The starting design was a 68-residue minibinder modeled against the RNA polymerase-binding transcription factor DksA from Actinomycetes.

Target sequence: MDEAAEADPPERPGTDHSAAAERIRRARAEAAALAESLTRQWDGVVDAAALTANDDEHDPEGPTIAWEREQLRAMRERVRRELADLDRADRRLRDGVYWTCEGCQGPIPAERLSARPTARTCIGCA

Starting binder sequence: QDYLFQEHPSVLRQFALLAAGIKSEKEAKRAFKKFLLKQGSEEFKRIAKNESKFDKFFEKFLKLYLAD

The predicted pose of the binder on its target:
């Protein structure tokens, strides 16, 4: 008795598309918040490095500050890639290939995409 | 136990991003256990404290979050 299945445009192919779009939106918001948090941590490390630079060529905290900078840089880069991958996931959803493995053209398990909305391959091809 | 991946996706996804630089599976496993213990969830604590349950949970985490 569900009349909605009869005449609606294909933009509502059931709840799977809407659920995937919502997961991508939530993952993007989470990644953006993490990027902001890492930027604040980065600014704090840069400010601390500026203060220790007044001790000039005797740099007793140099390796520690350099290590912390590298850890933050690496984390910020990973988050930037995640945001780009989420944009790609949106495109794959619009293009109708979101559930299709790029390696074998078979299905990507729904549980994998629920956990990792950016996945482009099934577990076997990953 | 598999429902935990649907109930806590944000927390597990955040760990995957922050720990992506860890190359050793043994080191990643230890970091994952510490992460679960610090989340405040009693379900995560029970899993982290039971070796058999933790091993199964970690193996499934790796499969679900495996990079492309």
């Amino acid at each position: 008795m569900d009349e909605a299945a009869e005449a609606d445009p294909p933009e509502r192919p059931g709840t799977d598309h809407s659920a995937a779009a919502e997961r991508i939106r939530r993952a993007r918001a989470e990644a953006a918040a993490l990027a902001e948090s890492l930027t604040r941590q980065w600014d704090g490390v840069v400010d601390a490095a500026a203060l220790t630079a007044n001790d000039d060529e005797h740099d007793p905290e140099g390796p520690t500050i350099a290590w912390e900078r590298e850890q933050l840089r690496a984390m910020r880069e990973r988050v930037r890639r995640e945001l780009a991958d989420l944009d790609r996931a949106d495109r794959r959803l619009r293009d109708g290939v979101y559930w299709t493995c790029e390696g074998c053209q078979g299905p990507i398990p729904a549980e994998r995409l629920s956990a990792r909305p950016t996945a482009r391959t099934c577990i076997g091809c990953a | 136990q598999d429902y935990l991946f649907q109930e806590h996706p944000s927390v597990l996804r955040q760990f995957a991003l922050l720990a992506a630089g860890i190359k050793s599976e043994k080191e990643a496993k230890r970091a994952f256990k510490k992460f679960l213990l610090k989340q405040g969830s009693e379900e995560f604590k029970r899993i982290a404290k039971n070796e058999s349950k933790f091993d199964k949970f970690f193996e499934k985490f790796l499969k679900l979050y495996l990079a492309d």

The binder's first helix lay against the target's helices around E30, L34, R78 and E82, while its fourth helix and tail followed the target from E111 to A126. All complexes described here were modeled, and all binding outcomes are predictions, not measurements. Each trial edited the best design so far, called the template.

Trial 1 changed D to N at position 2 and D to E at position 68. D2 had sat near the target's similarly charged E111, and D68 had formed salt bridges with target R112 and R116 and hydrogen bonds with R120 and T121. The predicted effect was strongly negative. The variant could not be placed reliably, leaving the cause unresolved.

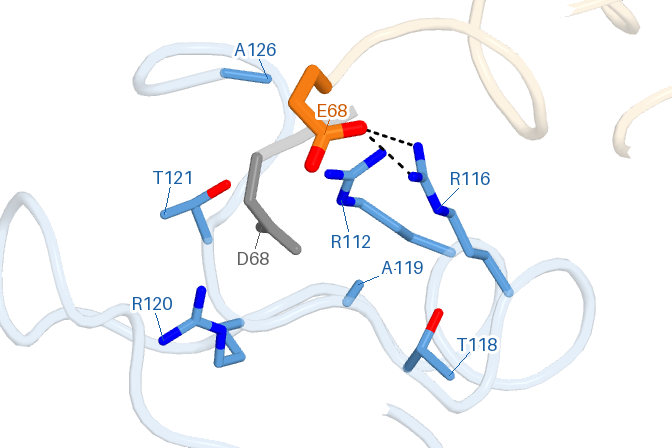
D to E at position 68 is shown near R112, R116, R120 and T121, with the old side chain gray, the new one orange and target residues blue. Only one of the repeated predictions is pictured each time, with dashes for its possible hydrogen bonds; the discussion ignores those that don't recur across predictions.

Trial 2 changed L to M at position 64 and Y to L at 65. L64 had rested against target E111, R112 and A115, and Y65 against A115. This was a much poorer predicted binder, with an uncertain placement. Both replacements were hydrophobic, so shape may have mattered here.

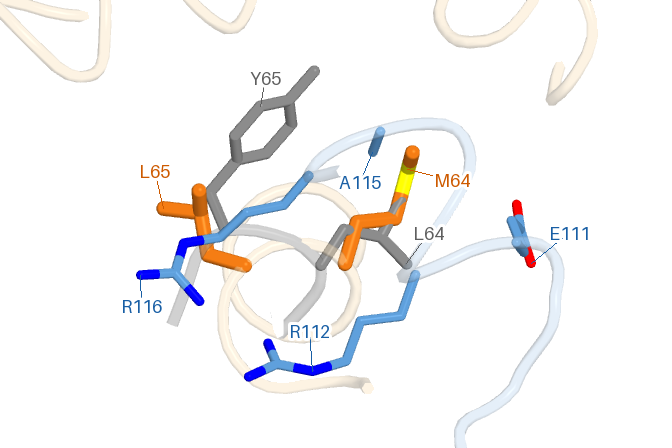
L to M at 64 and Y to L at 65 are overlaid on the template's pose beside target E111, R112, A115 and R116.

Trial 3 changed L to M at position 17, K to D at 60, L to R at 64 and L to K at 66. The old residues had contacted target R78 and E82, E111, the E111–A115 patch, and R112 and A126, respectively. The set was expected to hurt binding. M17 added contact with target V79 and K66 with I123, but D60 lost the salt bridge to E111 and R64 retained only A115. Those losses plausibly outweighed the gains.

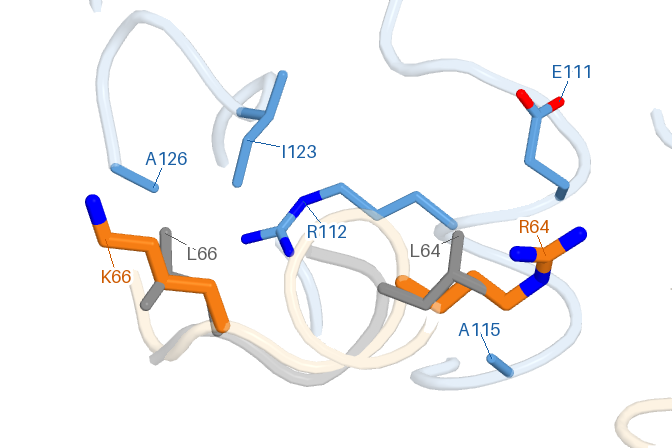
L to R at 64 and L to K at 66 appear with target E111, R112, A115, I123 and A126.

Trial 4 changed P to K at position 9, which had grazed target S114, and R to M at 13. R13 had paired with target E30, hydrogen-bonded to the A115 backbone and touched A27 and P117. The pair was predicted to impair binding severely. No dependable pose emerged, possibly because methionine lacks arginine's charge and hydrogen-bond donors.

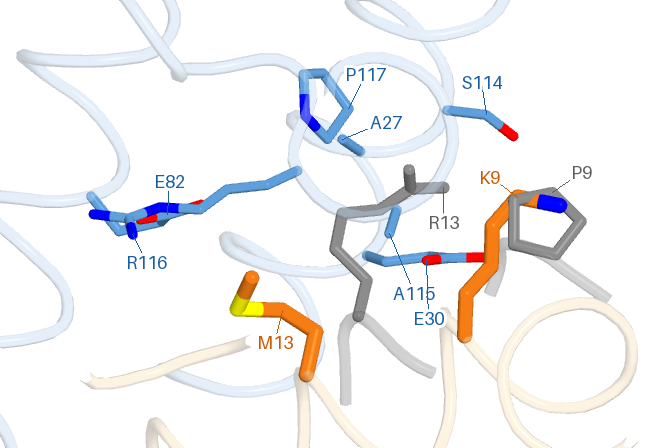
R to M at 13 and P to K at 9 are drawn near target E30, S114, A115 and P117.

Trial 5 changed K to R at position 60 and D to Q at 68. K60 had formed a salt bridge with target E111, and D68 with R112 and R116. Predicted binding diminished sharply, and the binder's position was uncertain. Removing a negative charge from among the target's arginines was a plausible cause, though not an isolated one.

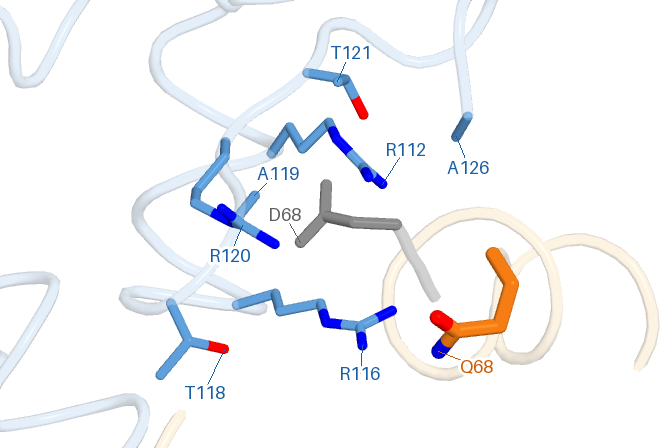
D to Q at 68 is shown among target R112, R116, R120 and T121.

Trial 6 changed only A to P at position 67, in light contact with target R112, R116 and A126. The predicted effect was positive, and the variant became the template. P67 touched the target just as lightly, but neighboring L66 gained a backbone hydrogen bond to target R116. Proline restricts the backbone and may have held the tail in a suitable shape.

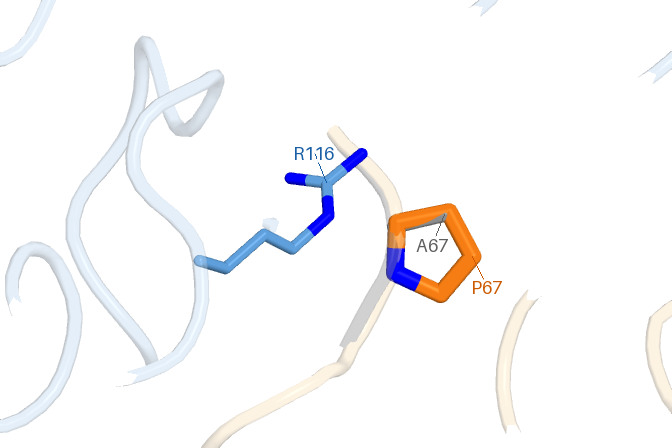
A to P at 67 appears beside target R116.

Trial 7 changed only R to H at position 13, the partner of target E30, A27, A115 and P117. This was expected to hurt binding greatly. H13 lost those contacts and hydrogen-bonded to target E82 instead. Shorter and mostly neutral, histidine apparently could not link E30 to the A115 backbone.

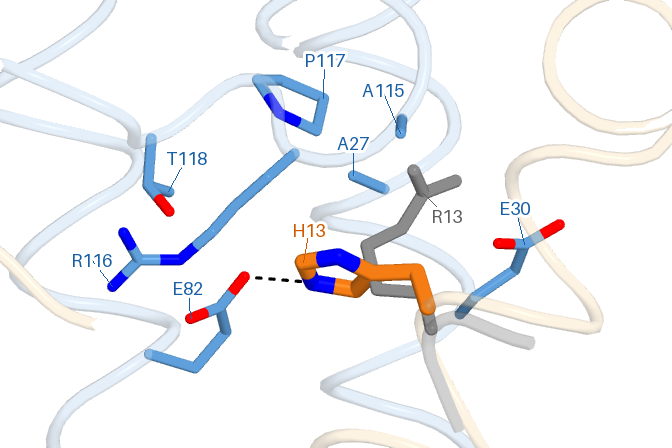
R to H at 13 is drawn with target A27, E30, E82, A115 and P117.

Trial 8 changed L to F at position 18 and L to M at 66. L18 had touched target L34, M75 and R78, while L66 had lain against A126 and made backbone hydrogen bonds to R112 and R116. The result was a better predicted binder and the next template. F18 retained only M75, M66 preserved its predecessor's contacts, and D68 settled against target T121. These changes did not clearly explain the gain.

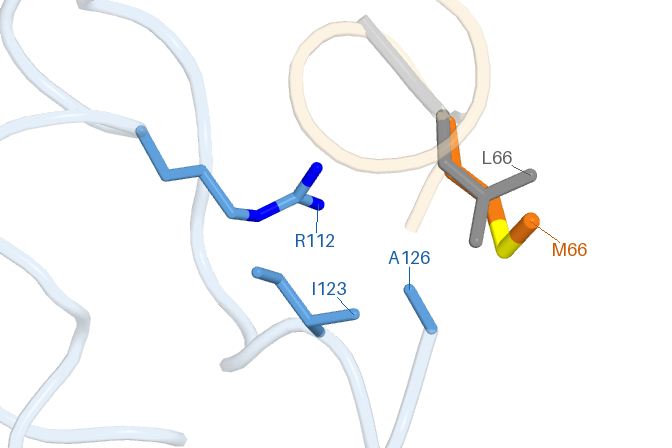
L to M at 66 is shown with target R112, I123 and A126.

Trial 9 changed S to Q at position 10, G to E at 21, M to Q at 66 and D to E at 68. S10 had touched target E30, G21 had skimmed R78, M66 had met R112, R116 and A126, and D68 had bridged to R112, R116 and R120. The edits were predicted to diminish binding. Q10 and Q66 kept the same partners and E21 gained a salt bridge to target R78, but E68 lost the one to R116. The longer acid may have fitted the arginine cluster less well.

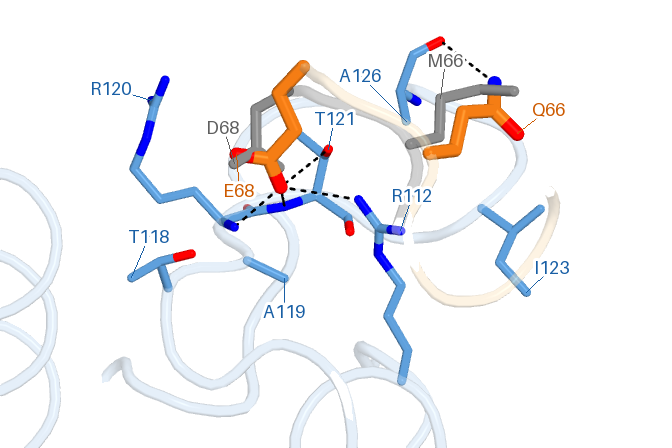
D to E at 68 and M to Q at 66 appear near target R112, R120, T121 and A126.

Trial 10 changed Y to H at position 3, F to L at 5, Q to L at 6 and K to E at 63. Only K63 had consistently touched the target, at R112 and I123. The combination was predicted to boost binding and was carried forward. L6 now leaned on target E111, and D2 no longer sat near that acid. E63 kept the earlier contacts, although L64 lost some. Added packing, reduced repulsion or a negative charge near the target's arginines could each have contributed.

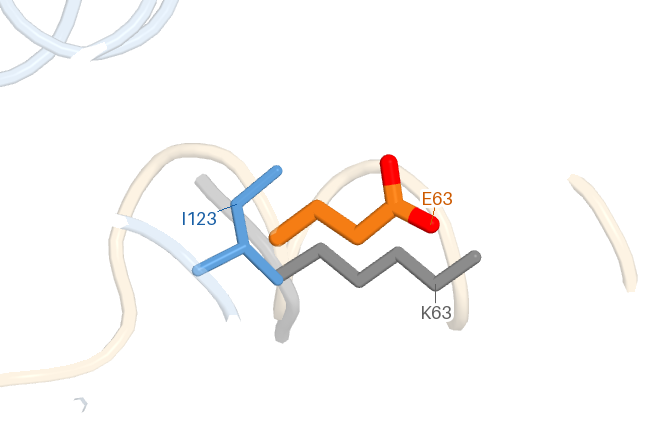
K to E at 63 is drawn beside target I123.

Trial 11 changed P to A at position 9, which had brushed target A115, and Q to K at 14, which had rested on target L34. These edits were expected to help and entered the template. Neither new residue made more than glancing contact, but L64 recovered its contact with target A115 and its backbone hydrogen bond to R112. Alanine suits a helix better than proline, so the benefit may have been indirect.

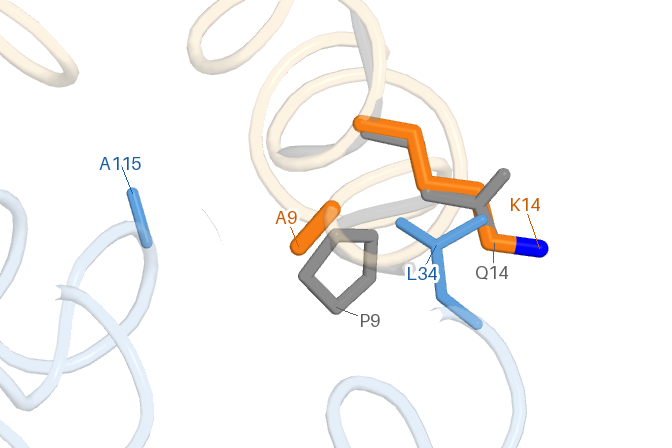
Q to K at 14 and P to A at 9 are shown with target L34 and A115.

Trial 12 changed A to Q at position 9, on the fringe of target A115, and L to F at 64, seated against E111, R112 and A115. The predicted effect was negative. Q9 gained hydrogen bonds to target S114, but F64 lost R112, the salt bridge from K60 disappeared, and M66 lost its bond to target R116. The aromatic ring may have shifted this end of the binder.

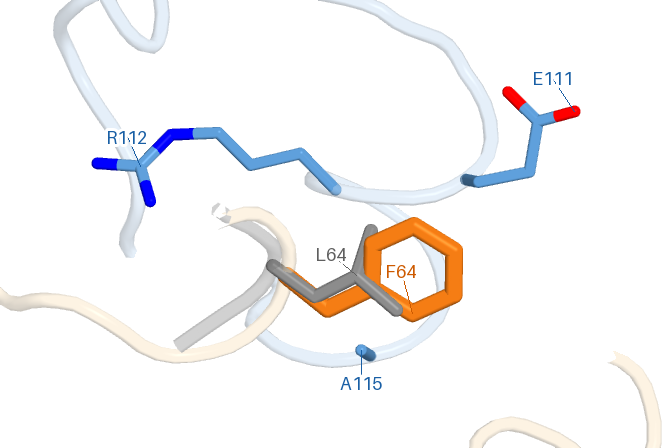
L to F at 64 appears against target E111, R112 and A115.

Trial 13 changed S to Y at position 10, K to H at 60, Y to V at 65 and D to Y at 68. The old residues had engaged target E30, E111, A115 and the arginine cluster, respectively. Predicted binding was greatly impaired, and no trustworthy pose was found. Giving up both charged anchors at 60 and 68 may have been responsible.

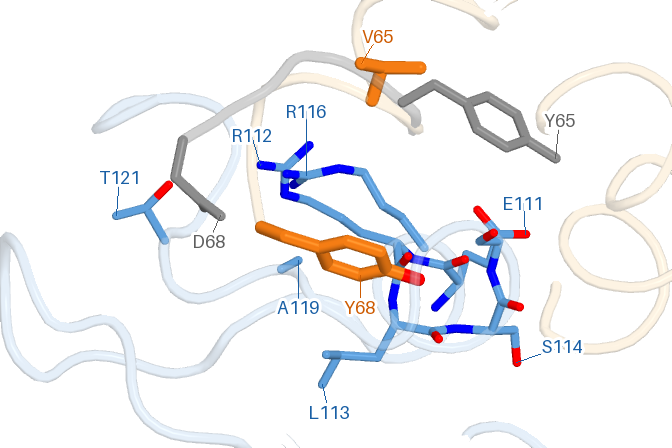
D to Y at 68 and Y to V at 65 are overlaid on the template's pose near target R112, A115, R116 and T121.

Trial 14 changed L to F at position 6, L to I at 17, A to K at 20 and Y to W at 65. L6 had touched target E111 and A115, L17 had met M75, R78 and E82, A20 had grazed R78, and Y65 had covered A115. The variant was a far poorer predicted binder. Yet every new residue added partners, including salt bridges from K20 to target E82 and D85. I17 lost the backbone hydrogen bond to target R78 and R13 lost P117, but the contacts scarcely explained so large a drop.

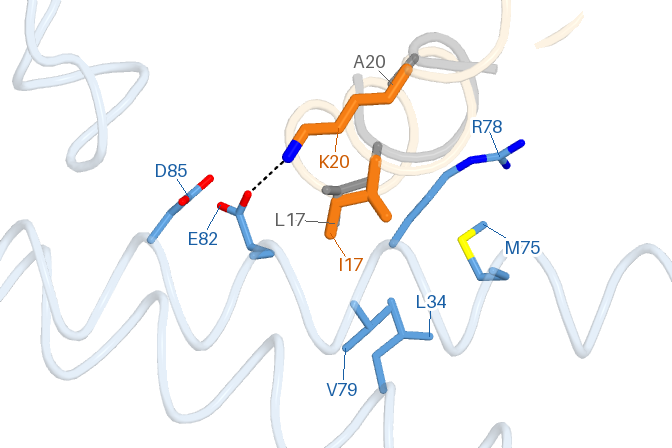
L to I at 17 and A to K at 20 are drawn with target M75, R78, V79, E82 and D85.

Trial 15 changed L to A at position 17, lodged among target M75, R78 and E82, and Y to F at 65, beside target A115. A large negative effect was predicted. F65 still touched A115, whereas A17 made no lasting contact. Alanine was probably too small for this site, although the missing tyrosine hydroxyl could also have mattered.

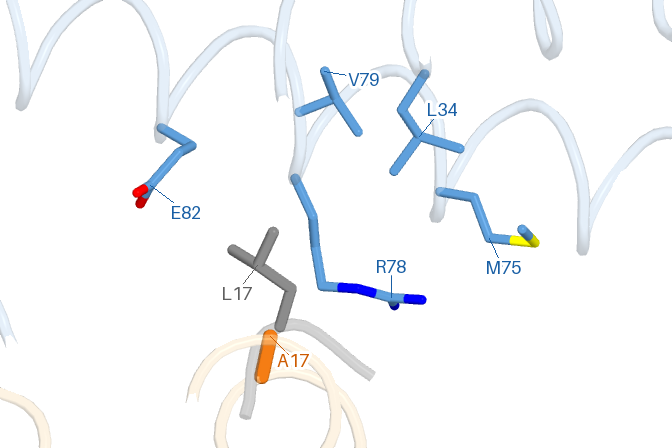
L to A at 17 is shown facing target M75, R78, V79 and E82.

Trial 16 changed S to R at position 10, which had hydrogen-bonded to target E30, and L to V at 64, from the E111–A115 patch. The pair was expected to hurt substantially. R10 touched E30 without forming a salt bridge, and V64 no longer reached A115. Binder E63 and M66 also lost backbone hydrogen bonds, suggesting a loosened hold on the target.

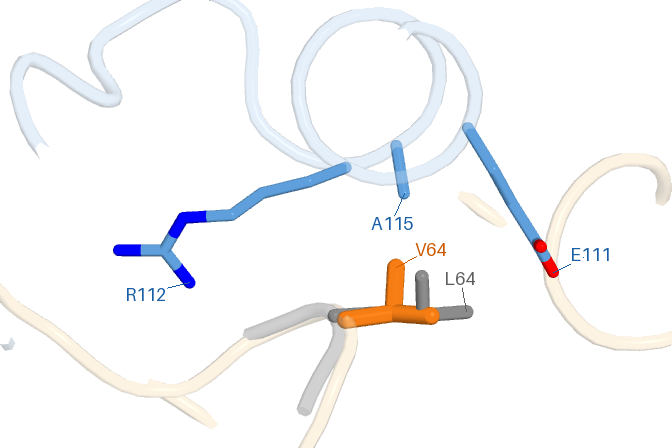
L to V at 64 appears with target E111, R112 and A115.

The best design overall came from trial 11 and combined the edits of trials 6, 8, 10 and 11. It was a far better predicted binder than the start, with a confidently modeled interface.

Final binder sequence: QDHLLLEHASVLRKFALFAAGIKSEKEAKRAFKKFLLKQGSEEFKRIAKNESKFDKFFEKFLELYMPD

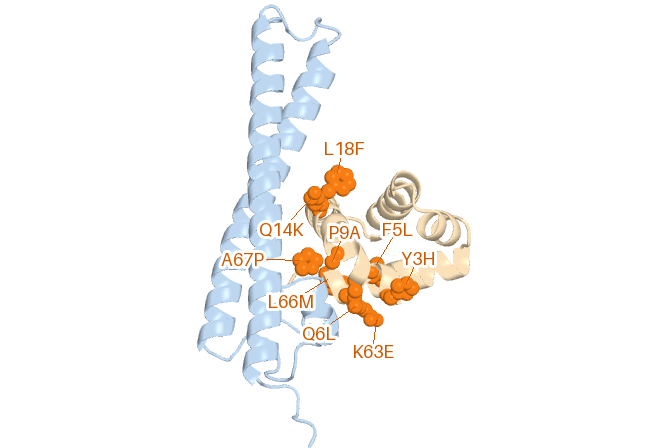
The final complex is shown with the target pale blue, the binder pale orange and side chains that differ from the start as orange spheres.

For this target, the predictions favored a binder with charged anchors and closely fitting hydrophobic side chains. The clearest evidence, from single edits, supported arginine at position 13, linking target E30 to the A115 backbone, and proline at 67 in the tail. Grouped edits pointed less decisively to aspartate at 68 among target R112, R116 and R120, lysine at 60 opposite E111, and a small hydrogen-bonding serine at 10 beside E30. They also favored leucine at 17 against target M75, R78 and E82, leucine at 64 against E111, R112 and A115, and tyrosine at 65 on A115. Binder L6, E63 and M66 completed the interface.

The predictions argued against neutralizing the anchors, lengthening the acid at 68, or reshaping the side chains at 17, 64 and 65, even conservatively. New salt bridges from positions 20 and 21 did not offset the edits that accompanied them.